Q: The target is a hydrogenase maturation protease from a marine sediment metagenome.

Target sequence: MKNPKDIKTVVLGVGNILLGDEGIGVHTIKKLQEENLPSNVLVIDGSTAGFRLFPVFETYRNCKFIIIDAIRIPVAISGKTNGNISDNKDKKNTSHKGDLYLIPLGDFYNLADSKYPGGDFISFHQTALIDVLNLFYLTCRTKIDGYLIGVNIYKNDDTDNNLTLSMKLSSKIERKIPKIIGIIKKYITP

Starting minibinder sequence: LKEAFDKAVKQIKEATEKYVGQNKIKKAFEVSYQIIDDFVADNLDDKIDKLLGGIGLFDIFNEIFKLATLKQMEKLEREERGEN

A model of the two together, with the target as the first chain:
């Protein structure tokens, strides 16, 4: 185990692997662990977020965090949502599924209300991530520095039964993993 | 407060097992989130307590959900093999 003082970047995968594309963050960091990374980078499976992240934030409070997670941004508001870093060639024919967003973690502090049910553009488990970030700030007086890499999993034909049980990513989302890893590597602090 | 918390946990467990067993995954989430929101609104006043309660119940929900979905996926796999 590396000394925590030697870590400069924490890459944190968040997701629910039982819900198909909701697992993209966890699947990504598992692939990232097959890569040759600098010795000052720590890769963590954050699962569905929650209190398990608190000791991670406490131990690595001075590090940059790169968090990968699913997000839901409907086509109607995708042009109004900041942070889209997608390859526009793929965007036209996919109803924006697979779009990548880079969102500073600082954007999640001091939100007026928690949006537990379905939120505007945040997945279910990201509500808990936001709450843990705010709880850590309120109790430890530290804002975690870094970025969320959000992977849009929104479908235009979203219905009550669009949430399905699956351990597998859709092909479209799985094919984004190499691009996500490239972005992670770009934002690692040397 | 502990009694209200334990009641919320029981309600989440019952709702989650019911709706996951019916393959109504979105409903399981919606009902469980409503139980969490109601507990926080009804029993907690300051922002830190609200965050603690909400995160705590959400963590519990996710563990219940994980177990319920693994059971449901196993059941569906047996039915696909013809083990009715």
């Amino acid at each position: 185990m590396k000394n925590p003082k030697d870590i400069k970047t924490v890459v944190l995968g968040v997701g629910n692997i039982l819900l198909g594309d909701e697992g993209i963050g966890v699947h990504t960091i598992k692939k990232l662990q097959e890569e040759n990374l600098p010795s000052n980078v720590l890769v963590i499976d954050g699962s569905t977020a929650g209190f398990r992240l608190f000791p991670v934030f406490e131990t690595y409070r001075n590090c940059k965090f790169i968090i990968i997670d699913a997000i839901r941004i409907p086509v109607a508001i995708s042009g109004k949502t900041n942070g889209n870093i997608s390859d526009n060639k793929d965007k036209k024919n996919t109803s924006h599924k697979g779009d990548l967003y880079l969102i500073p973690l600082g954007d999640f502090y001091n939100l007026a209300d928690s949006k537990y049910p379905g939120g505007d553009f945040i997945s279910f488990h990201q509500t808990a991530l936001i709450d843990v970030l705010n709880l850590f700030y309120l109790t430890c007086r530290t804002k975690i520095d870094g970025y969320l890499i959000g992977v849009n999993i929104y479908k235009n034909d979203d219905t009550d039964n669009n949430l399905t049980l699956s351990m597998k990513l859709s092909s479209k989302i799985e094919r984004k993993i190499p691009k996500i890893i490239g972005i992670i590597k770009k934002y690692i602090t040397p | 407060l502990k009694e209200a918390f334990d009641k919320a946990v029981k309600q989440i467990k019952e709702a989650t097992e019911k709706y996951v067993g019916q393959n109504k995954i979105k409903k399981a989430f919606e009902v469980s989130y409503q139980i969490i929101d109601d507990f926080v609104a009804d029993n907690l006043d300051d922002k830190i307590d609200k965050l603690l309660g909400g995160i705590g119940l959400f963590d519990i929900f996710n563990e219940i959900f994980k177990l319920a979905t693994l059971k449901q996926m196993e059941k569906l796999e047996r039915e696909e093999r013809g083990e009715n």

A: Every structure and binding outcome here comes from computation, not from experiment.

Q: What does I55→K/L70→F do to the starting binder?

A: It is predicted to diminish binding greatly, so the start remains the reference. I55, on the binder's third helix, nestles among target G50, F51, D131, V132 and L135, while binder L70 only grazes target L18. The variant cannot be placed reliably. Burying a charge in that largely nonpolar patch is the likelier cause, though neither substitution is tested alone.

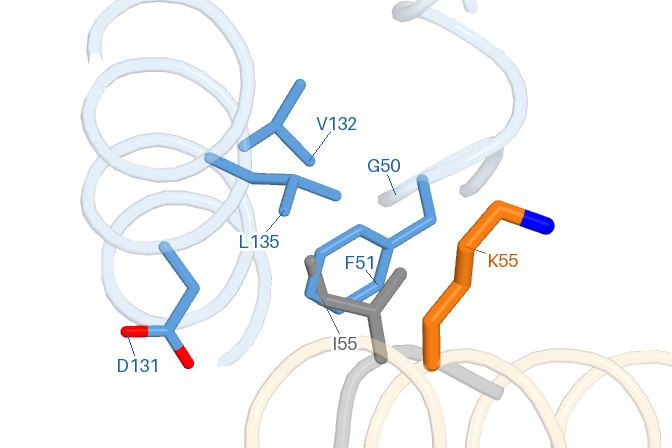
Binder I55→K, with the old side chain in gray, the new in orange, and target G50, F51, D131, V132 and L135 in blue. The close-ups each come from a single predicted structure, whose polar contacts are dashed; some don't hold up in repeat predictions, and the text doesn't count them.

Q: How about Y33→K/I48→W/F58→A?

A: The calculation strongly disfavors it and finds no dependable binding arrangement. In the reference, binder Y33 hydrogen-bonds to the backbone of target F124, I48 rests against target L138 and T139, and F58 meets target H125 and A128. Losing two aromatic rings or crowding position 48 could each be responsible.

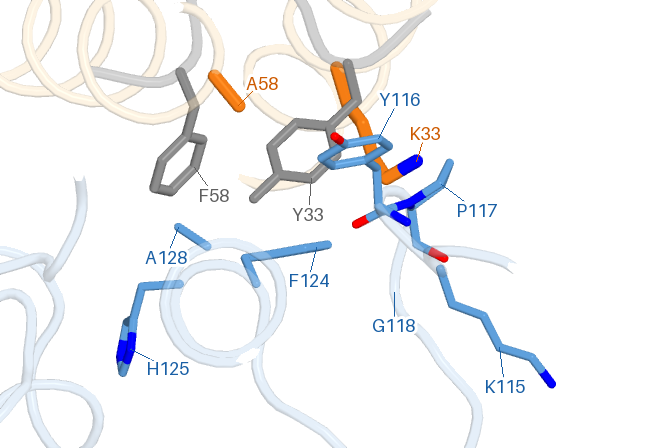
Binder Y33→K/F58→A laid onto the reference pose, with target F124, H125 and A128.

Q: And L52→M/L67→K?

A: This variant is superior by the score and becomes the reference. Binder L52 touches target F51 and L135, whereas methionine keeps only L135. Position 67 has no stable contact either way, and binder T69 gains target L18. These contacts do not clearly explain the improvement; lysine may simply suit a position outside the interface.

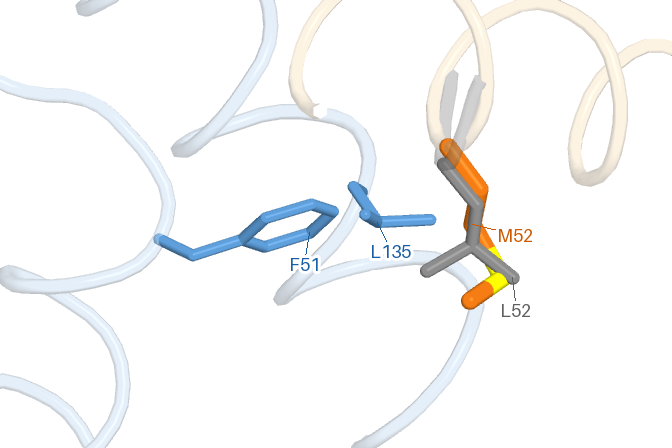
Binder L52→M beside target F51 and L135.

Q: What happens with K26→Y/F29→Y/I48→Q?

A: It is far less likely to bind, by the model, and no trustworthy complex emerges. In the starting structure, K26 and F29 on the binder's second helix touch target D160 and target L19 and F124, respectively. Glutamine at binder position 48 may be too polar for target L138, but the three effects cannot be separated.

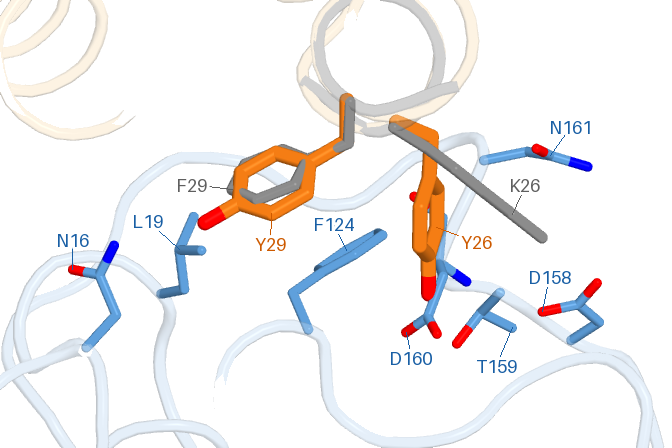
Binder K26→Y/F29→Y overlaid on the reference pose, with target N16, L19, F124 and D160.

Q: How does F58→R/M73→V compare?

A: It is about level by the score, and the reference stays. Binder position 58 trades contact with target A128 for a salt bridge to target D131, and binder N62 gains a hydrogen bond to target T48. The shorter valine loses target L165 and M167, and binder Q72 also leaves L165. Gains and losses may cancel.

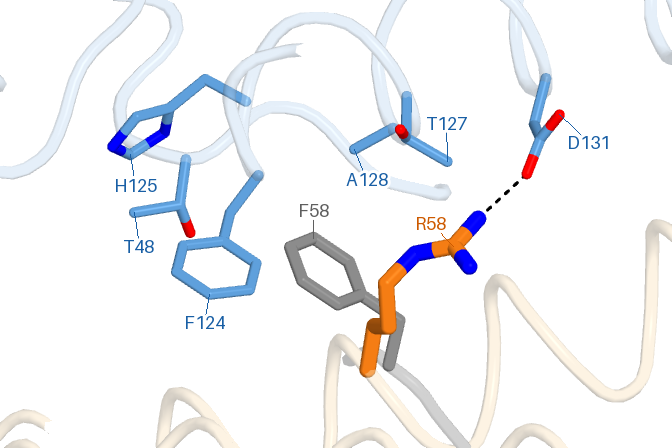
Binder F58→R near target T48, H125, A128 and D131.

Q: What about F58→Q/D59→S?

A: Predicted binding diminishes sharply. Binder D59 lies against target G50 and hydrogen-bonds to the backbone of target F51; serine hardly reaches either. Binder Q58 only skims target A128 and D131, and binder T69 loses target L18, although binder N62 gains a hydrogen bond to target T48. Since position 58 tolerates arginine, the lost backbone bond is the stronger suspect.

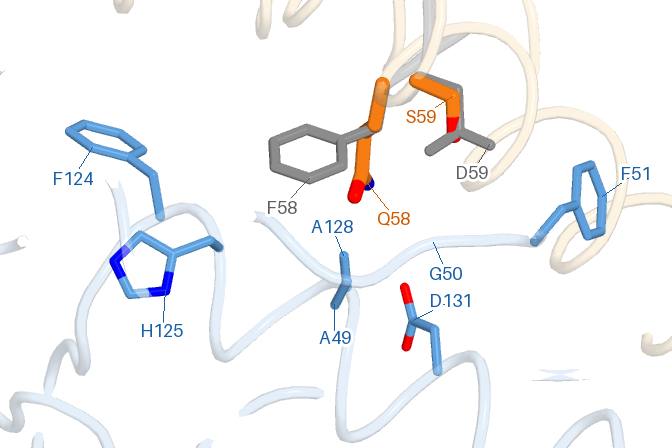
Binder F58→Q/D59→S with target G50, F51, A128 and D131.

Q: What comes of G54→R/T69→L?

A: The pair is predicted to boost binding, and both substitutions enter the reference. Where glycine has no lasting contact, binder R54 forms a salt bridge with target D131. Binder L69 adds target L19 to threonine's partners, L18 and L165, and binder L70 now reaches L18 too. Charge pairing and fuller contact with these leucines could both contribute.

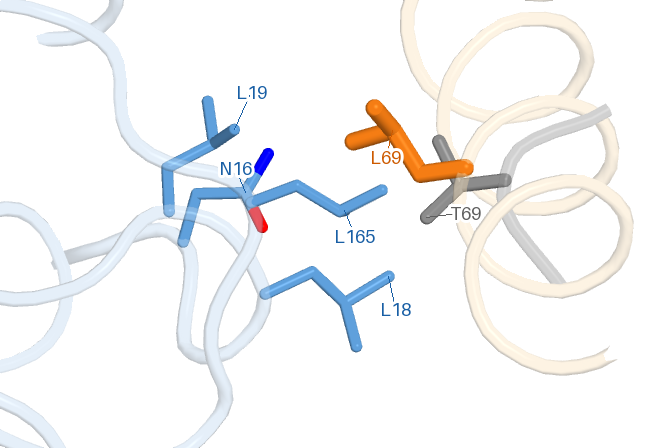
Binder T69→L among target N16, L18, L19 and L165.

Q: And K47→R/R54→P/L76→T?

A: This one is far inferior by the score, with no reliable placement on the target. In the reference, binder K47 leans on target L138, and binder L76 just brushes target L165. Proline cannot keep the salt bridge to target D131 and probably distorts the main binding helix, since it lacks a backbone amide hydrogen. The other substitutions may add to the damage.

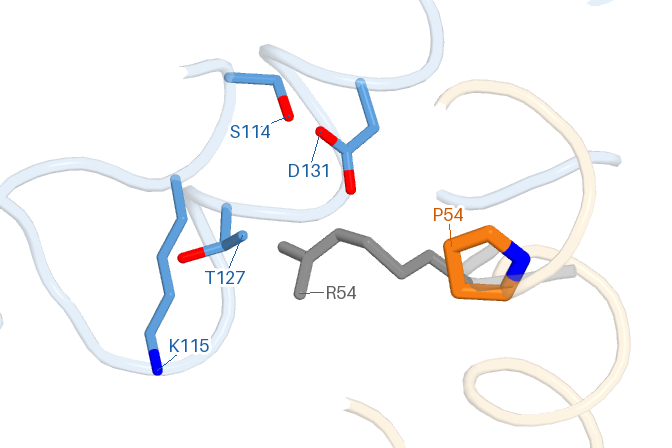
Binder R54→P superimposed on the reference pose, with target S114, K115, T127 and D131.

Q: How does K26→E/L51→M fare?

A: The calculation disfavors it. Binder E26 keeps lysine's contact with target L163 and adds hydrogen bonds to the backbone of target N162 and L163. Binder M51, like leucine, touches target D131, N134 and L135. Elsewhere, binder F58 gains target H125 while binder I48 loses target T139. That loss may matter, but the contacts offer no clear explanation.

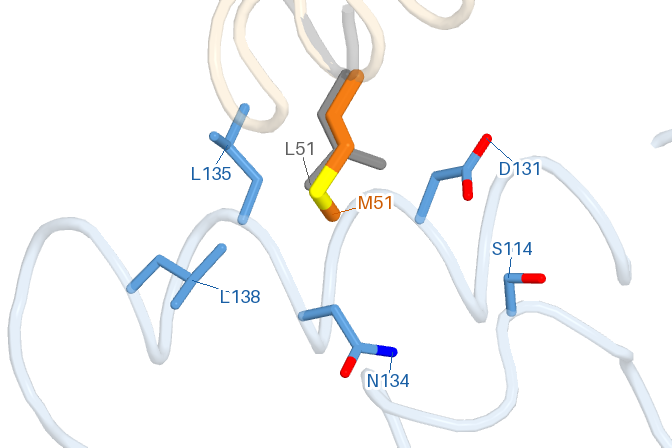
Binder L51→M beside target D131, N134, L135 and L138.

Q: What if the pair is L51→M/F58→I?

A: Predicted binding is essentially unchanged, so neither is kept. Binder M51 here exchanges target D131 for L138, retaining N134 and L135. Binder I58 holds target A128 but gives up T127. Methionine thus seems tolerable at 51, hinting that K26→E is the liability in the previous variant.

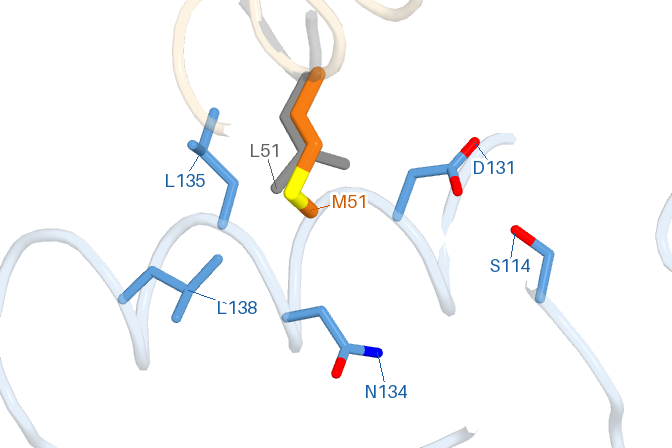
Binder L51→M with target S114, D131, N134, L135 and L138.

Q: What does G56→Y/L69→Y give?

A: A design less likely to bind, by the model. Binder Y56 settles against target F51, which glycine scarcely reaches, but binder Y69 loses target L19. Binder F29, L70 and Q72 also lose target F124, L18 and L165, respectively, while binder Y33 and F58 gain target H125 and T48. Such scattered changes suggest that the bulky rings shift how the binder sits.

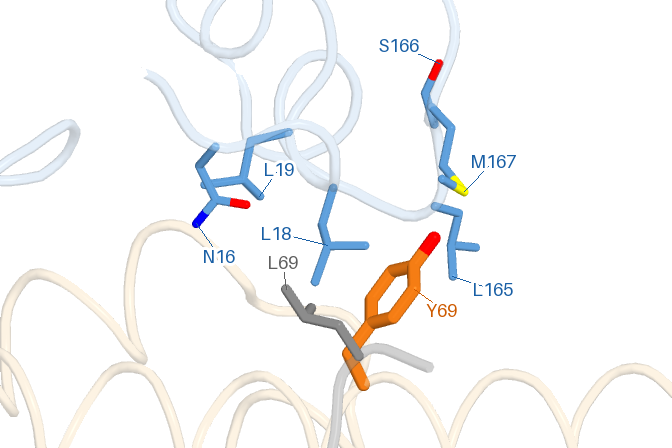
Binder L69→Y among target L18, L19, L165 and M167.

Q: And I25→V/I48→H?

A: It is inferior by the score. The smaller valine keeps target L163 but no longer reaches target L19. Histidine touches target L135 instead of isoleucine's partners, L138 and T139. Both substitutions reduce the binder's aliphatic surface next to target leucines, so either could account for the decline.

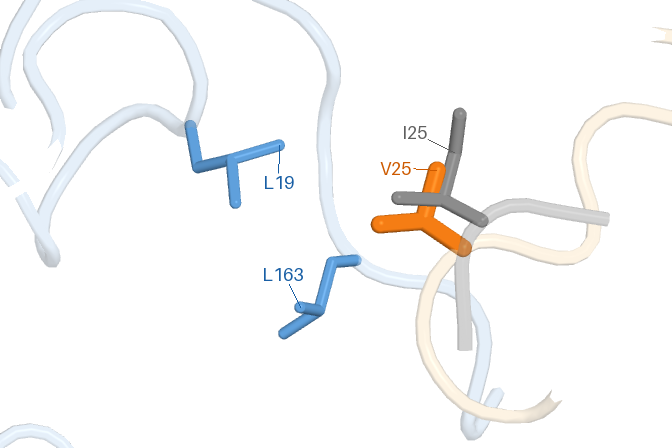
Binder I25→V beside target L19 and L163.

Q: How about G56→M/F58→S/L69→A?

A: The calculation favors it, and all three join the reference. Binder M56 turns a glancing contact with target F51 into a full one. Serine gives up target T127 and A128, and alanine keeps target L165 but not L18 or L19, while binder K66 picks up L18. Flexible methionine against an aromatic ring is a plausible gain, and the smaller side chains may let the helix settle, but no effect is isolated.

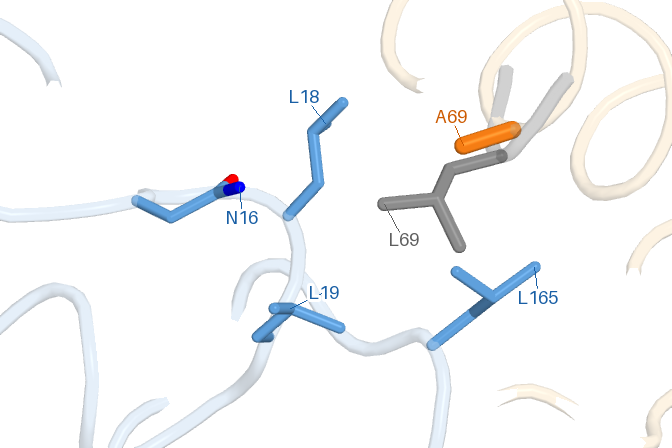
Binder L69→A with target N16, L18, L19 and L165.

Q: What happens with M52→R/M73→L?

A: It is about as likely to bind, by the model, and the reference stands. Binder R52 keeps target F51 but loses L135, while binder L73 keeps target L165 and M167 but loses S166. Leucine and the aliphatic stem of arginine apparently cover enough of what the methionines do.

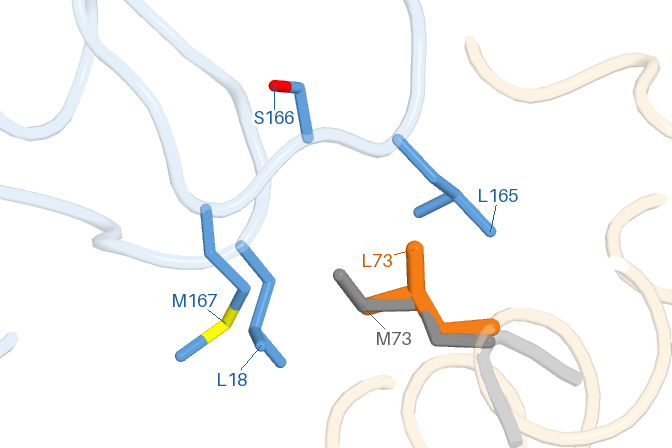
Binder M73→L near target L18, L165, S166 and M167.

Q: And F65→K/A69→Q?

A: These are predicted to diminish binding. Binder F65 rests on target L19, whereas lysine merely grazes target N16. Glutamine hydrogen-bonds to N16 and adds target L18 and L19, and binder N62 bonds to target T48. However, binder K66 loses L18, and binder M73 loses target S166 and M167. The new polar bonds seem not to repay the lost nonpolar contact.

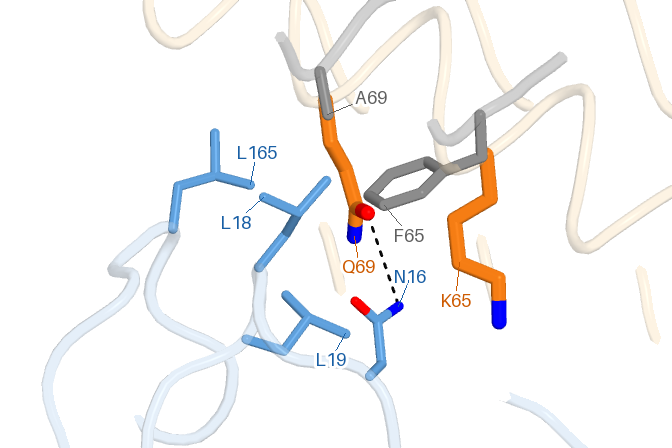
Binder F65→K/A69→Q among target N16, L18, L19 and L165.

Q: How does V20→I/F29→Y compare?

A: The calculation has no real preference, so neither is adopted. Position 20, on the binder's first helix, only skims target L165 with either side chain. Binder Y29 keeps phenylalanine's contacts with target L19 and L163, adds target F124 and hydrogen-bonds to target N16. That bond may only offset the cost of taking the hydroxyl out of water.

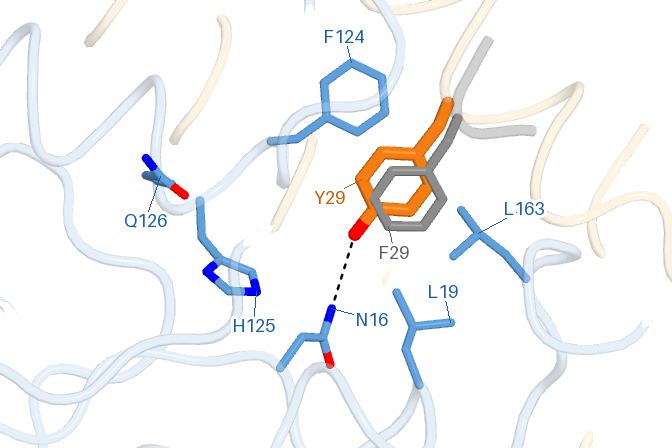
Binder F29→Y beside target N16, L19, F124 and L163.

Q: What about F29→Y/M52→R?

A: It is comparable by the score, leaving the reference in place. Binder Y29 again adds target F124 and the bond to target N16, while binder R52 touches target F51 and L135, as methionine does. Each substitution now appears in two neutral pairs, suggesting tolerance without benefit.

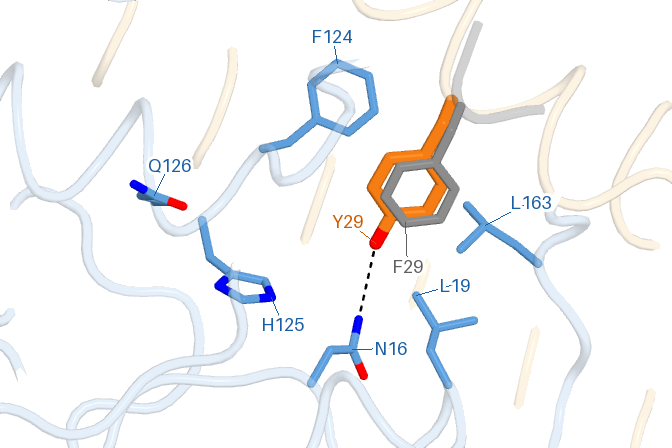
Binder F29→Y with target N16, L19, F124, H125, Q126 and L163.

Q: Which design is best overall?

A: The one carrying L52→M/G54→R/G56→M/F58→S/L67→K/T69→A relative to the start. It is far superior to the start by the score, and its interface is predicted with confidence.

Its sequence: LKEAFDKAVKQIKEATEKYVGQNKIKKAFEVSYQIIDDFVADNLDDKIDKLMGRIMLSDIFNEIFKKAALKQMEKLEREERGEN

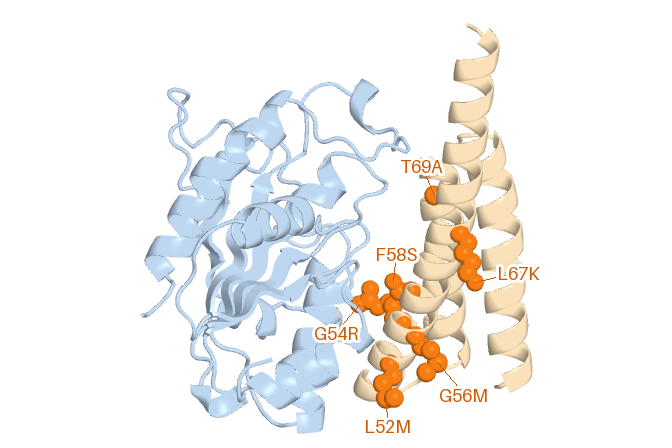
The whole final complex, with the target in pale blue, the binder in pale orange and side chains that differ from the start as orange spheres.

Q: What does this target want from a binder?

A: The predictions favor a helix that spans two nonpolar patches, though single-residue roles are inferred because the substitutions come in groups. At one patch, binder I48, L51, M52, I55 and M56 cover target F51, V132, L135 and L138. Aliphatic side chains look most important at 48 and 55, while 52 also accepts arginine. Two polar contacts flank them: binder R54 pairs with target D131, and binder D59 bonds to the backbone of target F51.

At the other patch, the target's loop residues L18, L19, L163, L165 and M167 meet binder I25, F29, F65, A69 and M73. The favored design has aromatic rings at 29 and 65, sizable aliphatic side chains at 25 and 73, and a small one at 69, where leucine also appears in an improved variant. Binder position 58 needs no large side chain.

The calculations argue against lysine at binder positions 55 or 65, polar or aromatic replacements for I48, shortening D59, tyrosine at 69 and proline within the binding helix. They also give little reason to trade nonpolar contact for extra hydrogen bonds.